User: The target is a thioredoxin family protein from a Chloroflexota bacterium.

Target sequence: MRVELLWSAGCPHAREARALVDEVARALRLSPRVAEIAVEDEAAGRRLCFPGSPTIRVDGVDVEPGWEPCSDCTPRCRVYSTPAGLSGLPERGWVERALRSAAP

Starting minibinder: GKKLVILRYKDDVVPAIEDGNIFYLPFDGKEMAWELIEETKKSIYIEFVDPARPMSMRLEILSR

Folding the sequences together gives this model.
């Protein structure tokens, strides 16, 4: 399986998002190929349908349930609606579900 | 003065304090200040006040 980590300079949490992917993959005994993709401008944001930094995709599918692509695709910091409230990181459980679903 | 507003972002019901053009609401467990950019009858569009961290949200107004 392929995991994409999309991130923008100036926004925190890219390292934490990578650590989250690595931790969950290890717990599930999976070895995903992880691509880290810097989103540097609006043109890249539009091409990637980038909703903000960090974004985690598993086999091209965002881990957030009901995610939507950007309408303003200027690189920016993402706000997640999680069970614990508004956050700059996706839920661990979303990452786990995505990796389990993509595993053979 | 300040007043309580009940907003919604996706599946999250967000109580906020409105004070002029500033909305205070929790993010990552901390009360943070956001500037009102646009308002309709049903929604607000707000941006985080620190331009080094460009964050924005459109929230539905549930109670005002």
């Amino acid at each position: 399986m392929r995991v994409e980590l999309l991130w923008s300079a100036g926004c925190p949490h890219a390292r934490e998002a990578r650590a989250l992917v690595d931790e969950v993959a290890r717990a599930l005994r999976l070895s995903p190929r992880v691509a880290e993709i810097a989103v540097e401008d609006e043109a890249a944001g539009r091409r990637l349908c980038f909703p903000g930094s960090p974004t985690i995709r598993v086999d091209g599918v965002d881990v957030e349930p009901g995610w939507e692509p950007c309408s303003d695709c200027t690189p920016r910091c993402r706000v997640y609606s999680t069970p614990a409230g508004l956050s700059g990181l996706p839920e661990r459980g979303w990452v786990e579900r995505a990796l389990r679903s993509a595993a053979p | 003065g300040k007043k309580l507003v009940i907003l919604r972002y996706k599946d999250d019901v967000v109580p906020a304090i409105e004070d002029g053009n500033i909305f205070y609401l929790p993010f990552d467990g901390k009360e943070m200040a956001w500037e009102l950019i646009e308002e309709t009858k049903k929604s607000i569009y707000i941006e985080f006040v620190d331009p080094a961290r460009p964050m924005s949200m459109r929230l539905e107004i549930l109670s005002r």

Where is the site?

Model: It lies in the target's loops, around Pro12 and His13, Glu64, and the stretch from Cys77 to Leu89. All structures and binding effects here are computed, not measured.

User: Each step mutates the best binder so far, the incumbent. What do p.Arg53Pro and p.Met57Arg do?

Model: Predicted affinity falls sharply, and no reliable pose emerges. Originally, loop residue Arg53 touches target Pro12, and strand residue Met57 meets target Val79 and Leu86. Proline may distort the loop, or arginine's charge may suit that hydrophobic patch poorly.

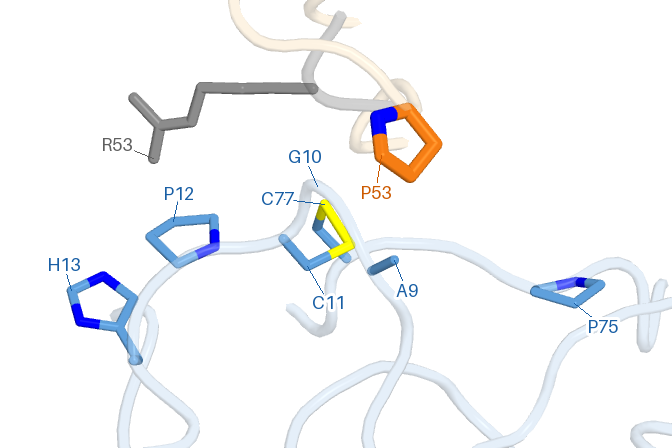
Binder p.Arg53Pro near target Pro12, His13 and Cys77, with the old side chain gray, the new orange and target residues blue. Here and below, any dashes link polar atoms that lie close in one sampled model; the text follows the consensus of the predictions, so the two can differ.

User: What about p.Asp11Leu with p.Asp28Gln?

Model: They are expected to hurt badly, leaving the pose uncertain. Among these loop residues, Asp11 only grazes target Ser81, whereas Asp28 hydrogen-bonds to target Leu86, Ser87 and Gly88. Longer, neutral glutamine may disrupt that network.

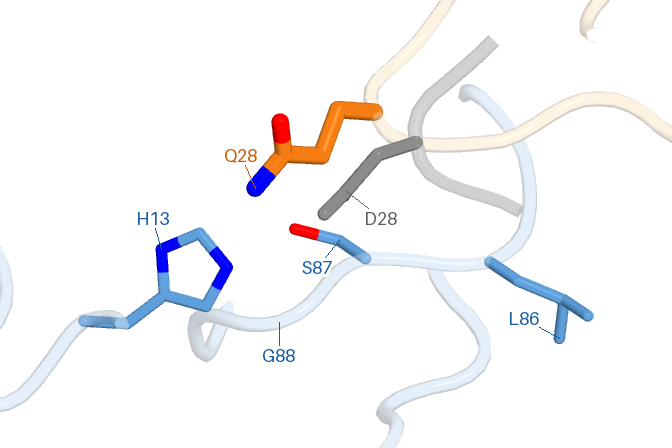
Binder p.Asp28Gln near target Leu86, Ser87 and Gly88.

User: And p.Tyr9Phe with p.Asp12Gln, on the first two strands?

Model: Predicted affinity rises, making this the incumbent. Phe9 keeps target Val79 and Leu86, and rests against Ser81 instead of bonding to it. Gln12 gives up target Leu86 but hydrogen-bonds to Ser81 and Thr82's backbone, while binder Asp11 also bonds to Ser81. Those polar links may explain the gain, though neither mutation is isolated.

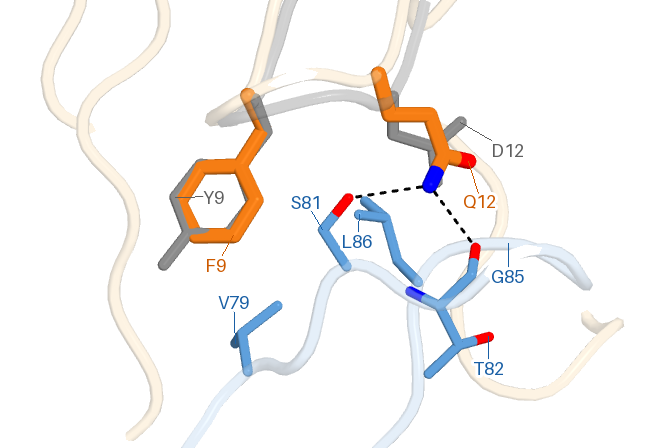
Binder p.Tyr9Phe and p.Asp12Gln near target Val79, Ser81, Thr82 and Leu86.

User: Next, p.Asp28Val and p.Arg53Trp?

Model: Predicted affinity falls steeply. Trp53 lies more fully against target Pro12 and His13. Val28 retains the backbone bond to target Leu86, but its nonpolar side chain cannot bond to Ser87 or Gly88, a plausible cost.

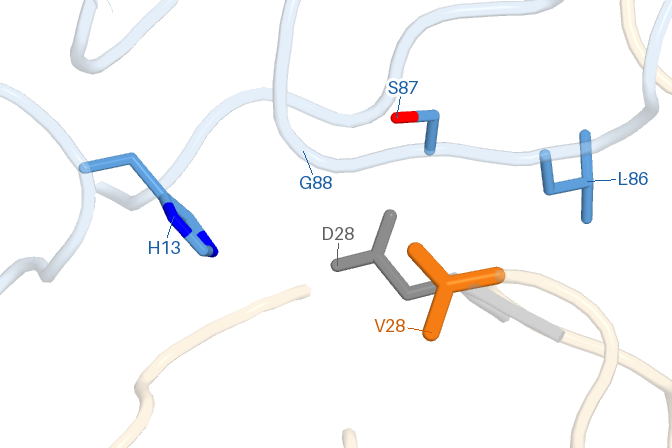
Binder p.Asp28Val near target Leu86, Ser87 and Gly88.

User: How do p.Phe27Asp and p.Ala52Val fare?

Model: They are expected to hurt greatly, with no dependable pose. The incumbent's Ala52 merely brushes target Gly10, but Phe27, on the third strand, covers target Val79 and Leu86 through Gly88. A carboxylate probably fits that largely nonpolar surface poorly.

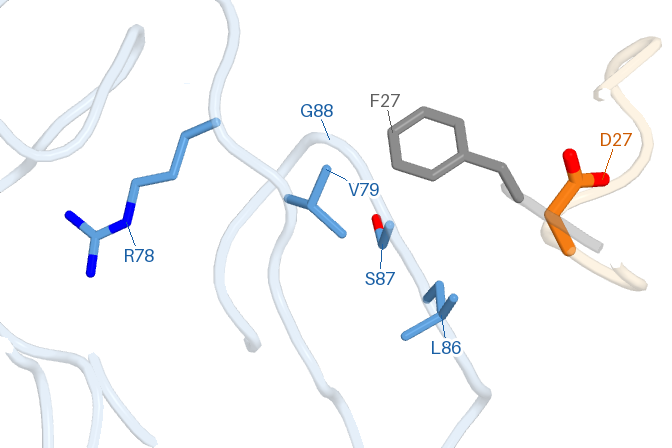
Binder p.Phe27Asp, laid onto the earlier design's pose, near target Val79 and Leu86.

User: What of p.Arg53His with p.Pro54Tyr?

Model: Predicted affinity holds steady, so the incumbent stays. His53 settles against target Pro12. Tyr54, like proline, touches target Arg76 and pairs backbones with Cys77, which may matter more than its side chain.

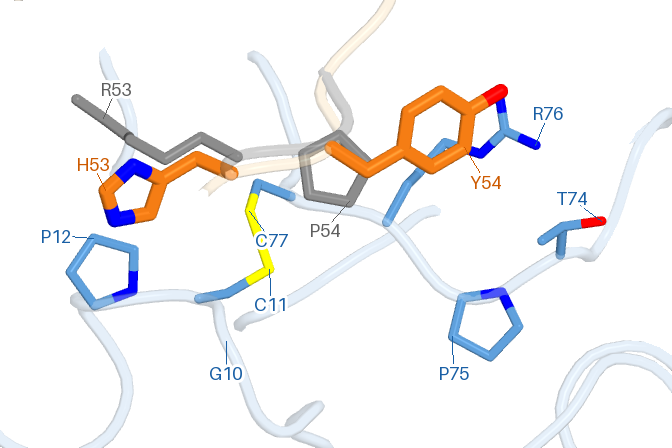
Binder p.Arg53His and p.Pro54Tyr near target Pro12, Arg76 and Cys77.

User: And p.Gln12Asp with p.Arg53Gly?

Model: The result is a large fall in predicted affinity. Shorter Asp12 bonds to target Ser81 but not Thr82, and binder Asp11 loses its Ser81 bond. Gly53 makes only glancing contact, as arginine does, but may loosen the loop.

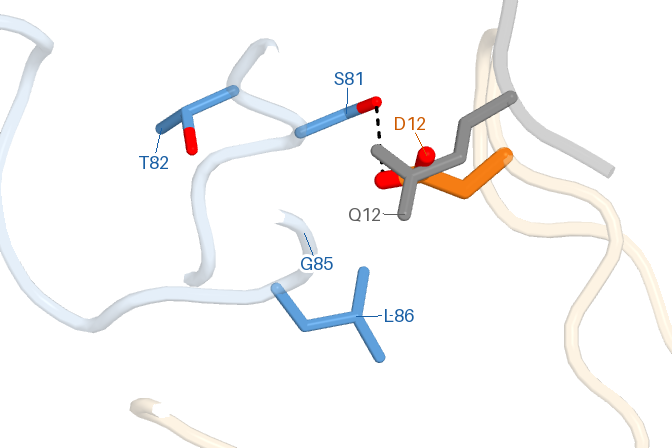
Binder p.Gln12Asp near target Ser81 and Thr82.

User: What happens with p.Lys10Glu and p.Pro54Ser?

Model: Predicted affinity falls a long way. Loop residue Lys10's salt bridge to target Glu64 gives way to two neighboring negative charges. Ser54 loses target Arg76 and the backbone bond to Cys77. Either could be responsible.

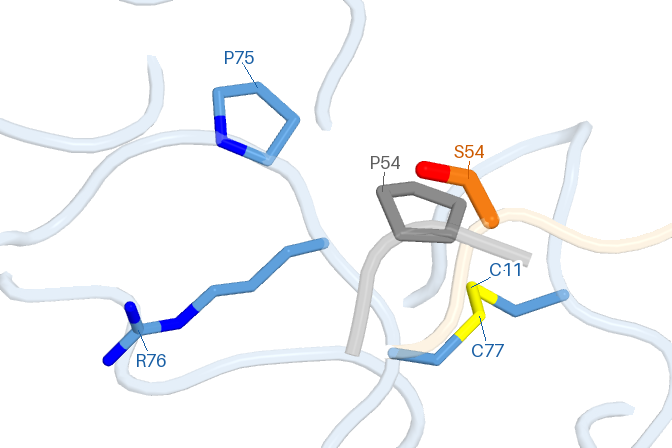
Binder p.Pro54Ser near target Arg76 and Cys77.

User: Then p.Phe9Met and p.Phe27Asn?

Model: These are expected to hurt. Met9 keeps phenylalanine's partners, but Asn27 trades broad packing for a hydrogen bond to target Ser87's backbone, probably a poor exchange. Binder Asp11 and Gln12 also stop bonding to target Ser81.

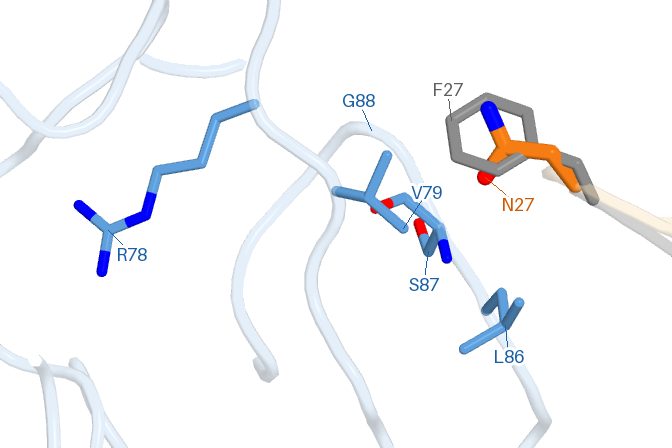
Binder p.Phe27Asn near target Val79, Leu86 and Ser87.

User: How about p.Phe27Met with p.Arg53Trp?

Model: Predicted affinity is essentially unchanged, and the incumbent remains. Met27 loses target Gly88 but still covers Val79, Leu86 and Ser87, suggesting that hydrophobic bulk suffices. Trp53 rests on target Pro12, and its tolerance here points toward Val28 as the earlier problem.

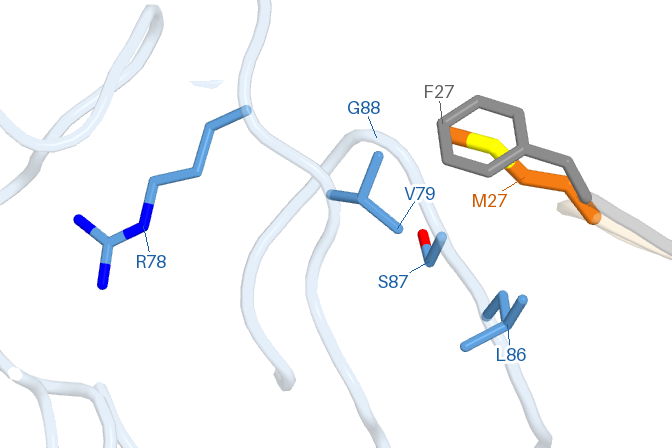
Binder p.Phe27Met near target Val79, Leu86 and Ser87.

User: And p.Phe9Trp with p.Met57Leu?

Model: A heavy fall in predicted affinity follows. Trp9 adds target Tyr80 to its contacts, while Leu57 keeps target Val79 but loses Leu86. The larger ring may crowd the patch, or leucine may lack methionine's reach.

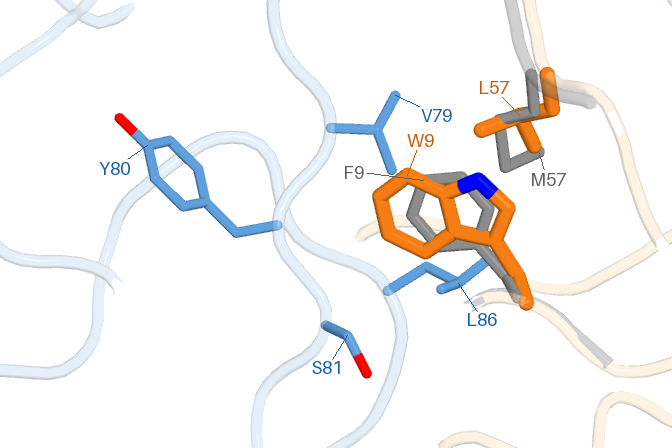
Binder p.Phe9Trp and p.Met57Leu near target Val79, Tyr80 and Leu86.

User: What do p.Phe48Ser and p.Met55Tyr do?

Model: They are expected to help, and become the incumbent. Strand position 48 has no stable target contact either way. In the loop, Met55 touches target Cys77 and Val79, and tyrosine adds Pro12, Arg78 and Gly88. Its broad ring plausibly outweighs the loss of binder Pro54's bond to target Cys77, and of Pro54's and Ser56's contacts with target Arg76.

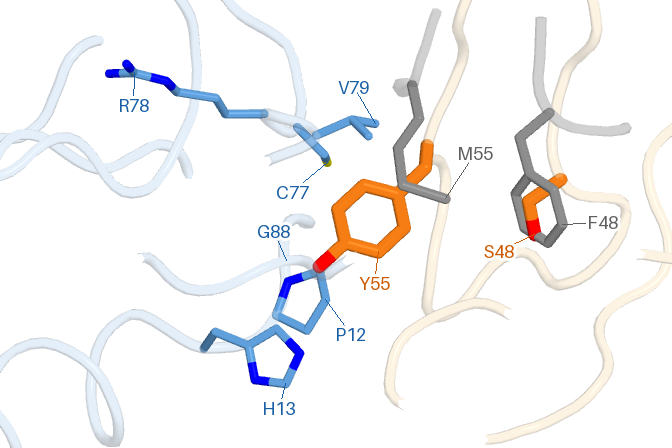
Binder p.Met55Tyr and p.Phe48Ser, with target Pro12, Cys77, Arg78, Val79 and Gly88.

User: Next, p.Tyr45Phe and p.Ser56Glu?

Model: Predicted affinity hardly moves, so neither is kept. Both sit on strands with little apparent role: position 45 makes no lasting target contact, and 56 only skims target Val79 before and after.

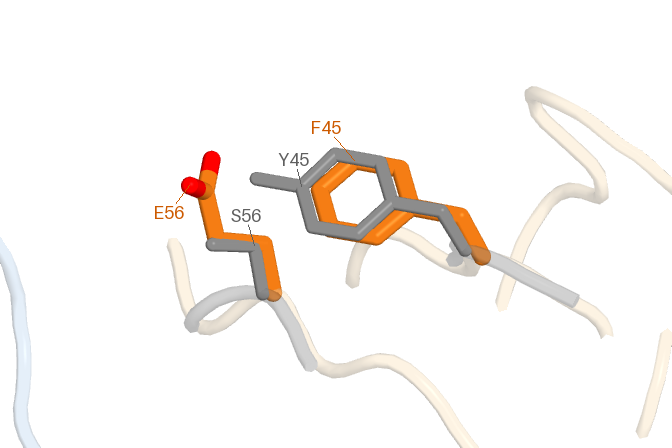
Binder p.Tyr45Phe and p.Ser56Glu, with no target residue close enough to draw.

User: What about p.Gln12Lys with p.Phe27Trp?

Model: Predicted affinity falls. Lys12 bonds to the target backbone at Thr82 and Pro83 but loses Ser81. Trp27 keeps phenylalanine's contacts, yet neighboring Asp28 loses the incumbent's bonds to target His13 and Gly88, perhaps displaced by the bigger ring.

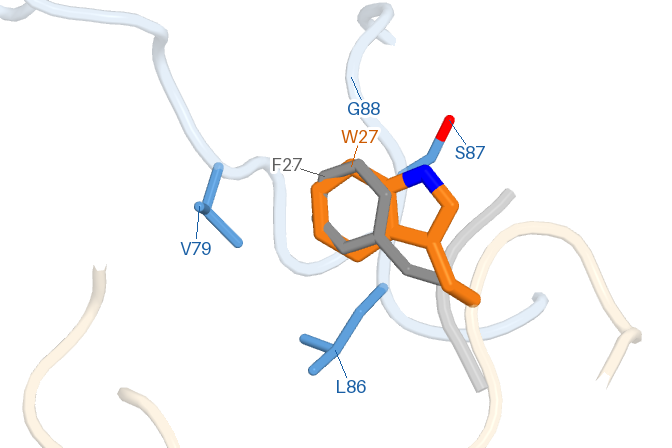
Binder p.Phe27Trp near target Val79, Leu86 and Gly88.

User: And p.Ala52Asp with p.Ser56Glu?

Model: No real change in affinity is predicted, and the incumbent stands. Like the residues they replace, Asp52 grazes target Pro12 and Glu56 grazes target Val79, so their charges probably stay peripheral.

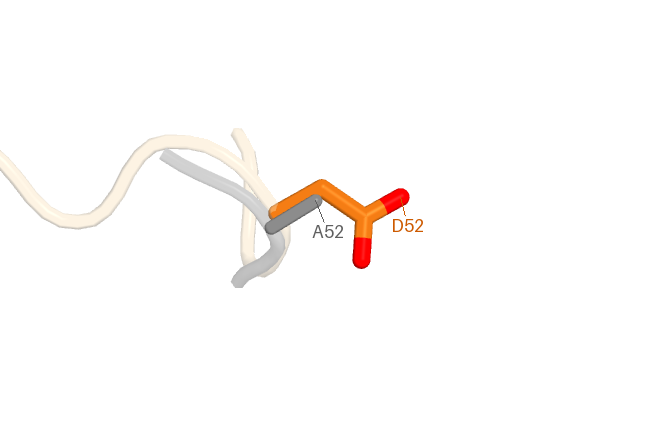
Binder p.Ala52Asp, with no target residue close enough to draw.

User: How do p.Phe9Tyr and p.Tyr55Met fare?

Model: These reversions are expected to hurt severely. Tyr9 loses target Ser81, Met55 loses target Pro12, Arg78 and Gly88, and binder Asp28 stops bonding to target His13. That supports Tyr55's value without separating it from Phe9's.

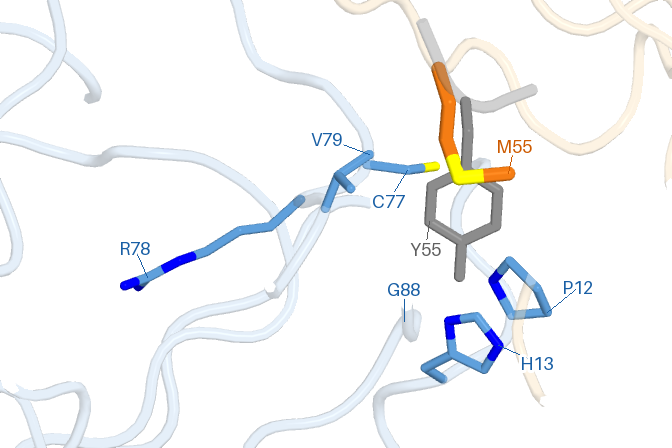
Binder p.Tyr55Met near target Pro12, Arg78 and Gly88.

User: And p.Leu25Tyr with p.Asp28Phe?

Model: Predicted affinity falls markedly. Strand residue Tyr25 presses on target Leu86, which leucine only brushes. Phe28 lies against target His13 and Ser87 through Leu89 but keeps only the backbone bond to Leu86. Binder Lys10 also nears the like-charged target Arg78, and Gln12 loses target Thr82. Extra packing apparently cannot replace the polar links.

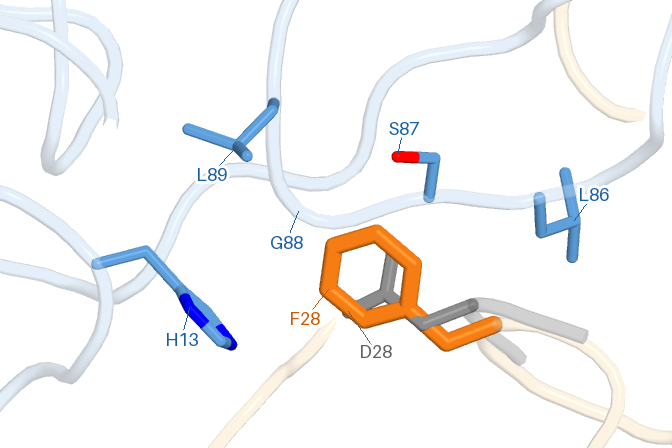
Binder p.Asp28Phe near target His13, Ser87, Gly88 and Leu89.

User: Which design is best overall?

Model: The one carrying p.Tyr9Phe, p.Asp12Gln, p.Phe48Ser and p.Met55Tyr, with a confidently modelled interface and far higher predicted affinity than the start.

Final sequence: GKKLVILRFKDQVVPAIEDGNIFYLPFDGKEMAWELIEETKKSIYIESVDPARPYSMRLEILSR

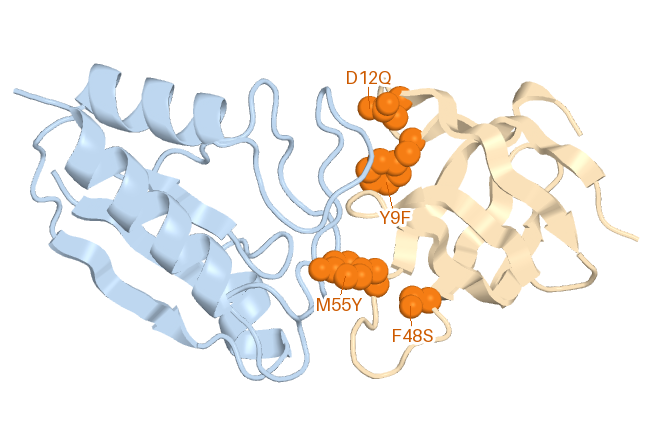
The final complex, with the target pale blue, the binder pale orange and side chains differing from the start as orange spheres.

User: What does this target want from a binder?

Model: The predictions favor hydrophobic cover for target Val79 and Leu86, supplied by binder Phe9, Val14, Phe27 and Met57, with methionine tolerated at 27. They also favor a broad ring at binder 55, spanning target Pro12, Cys77 to Val79, and Gly88.

Around that core, they favor polar partners: binder Asp28 for target His13, Ser87 and Gly88, Asp11 and Gln12 for target Ser81, Gln12 also for Thr82, and Lys10 for target Glu64. Binder positions 45, 52 and 56 look more permissive.

They argue against polar or charged residues at binder 27, replacing Asp28 or Met57, a negative charge at 10, tryptophan at 9 or 27, and proline or glycine at 53. Since mutations come in pairs, each single-position preference remains an inference.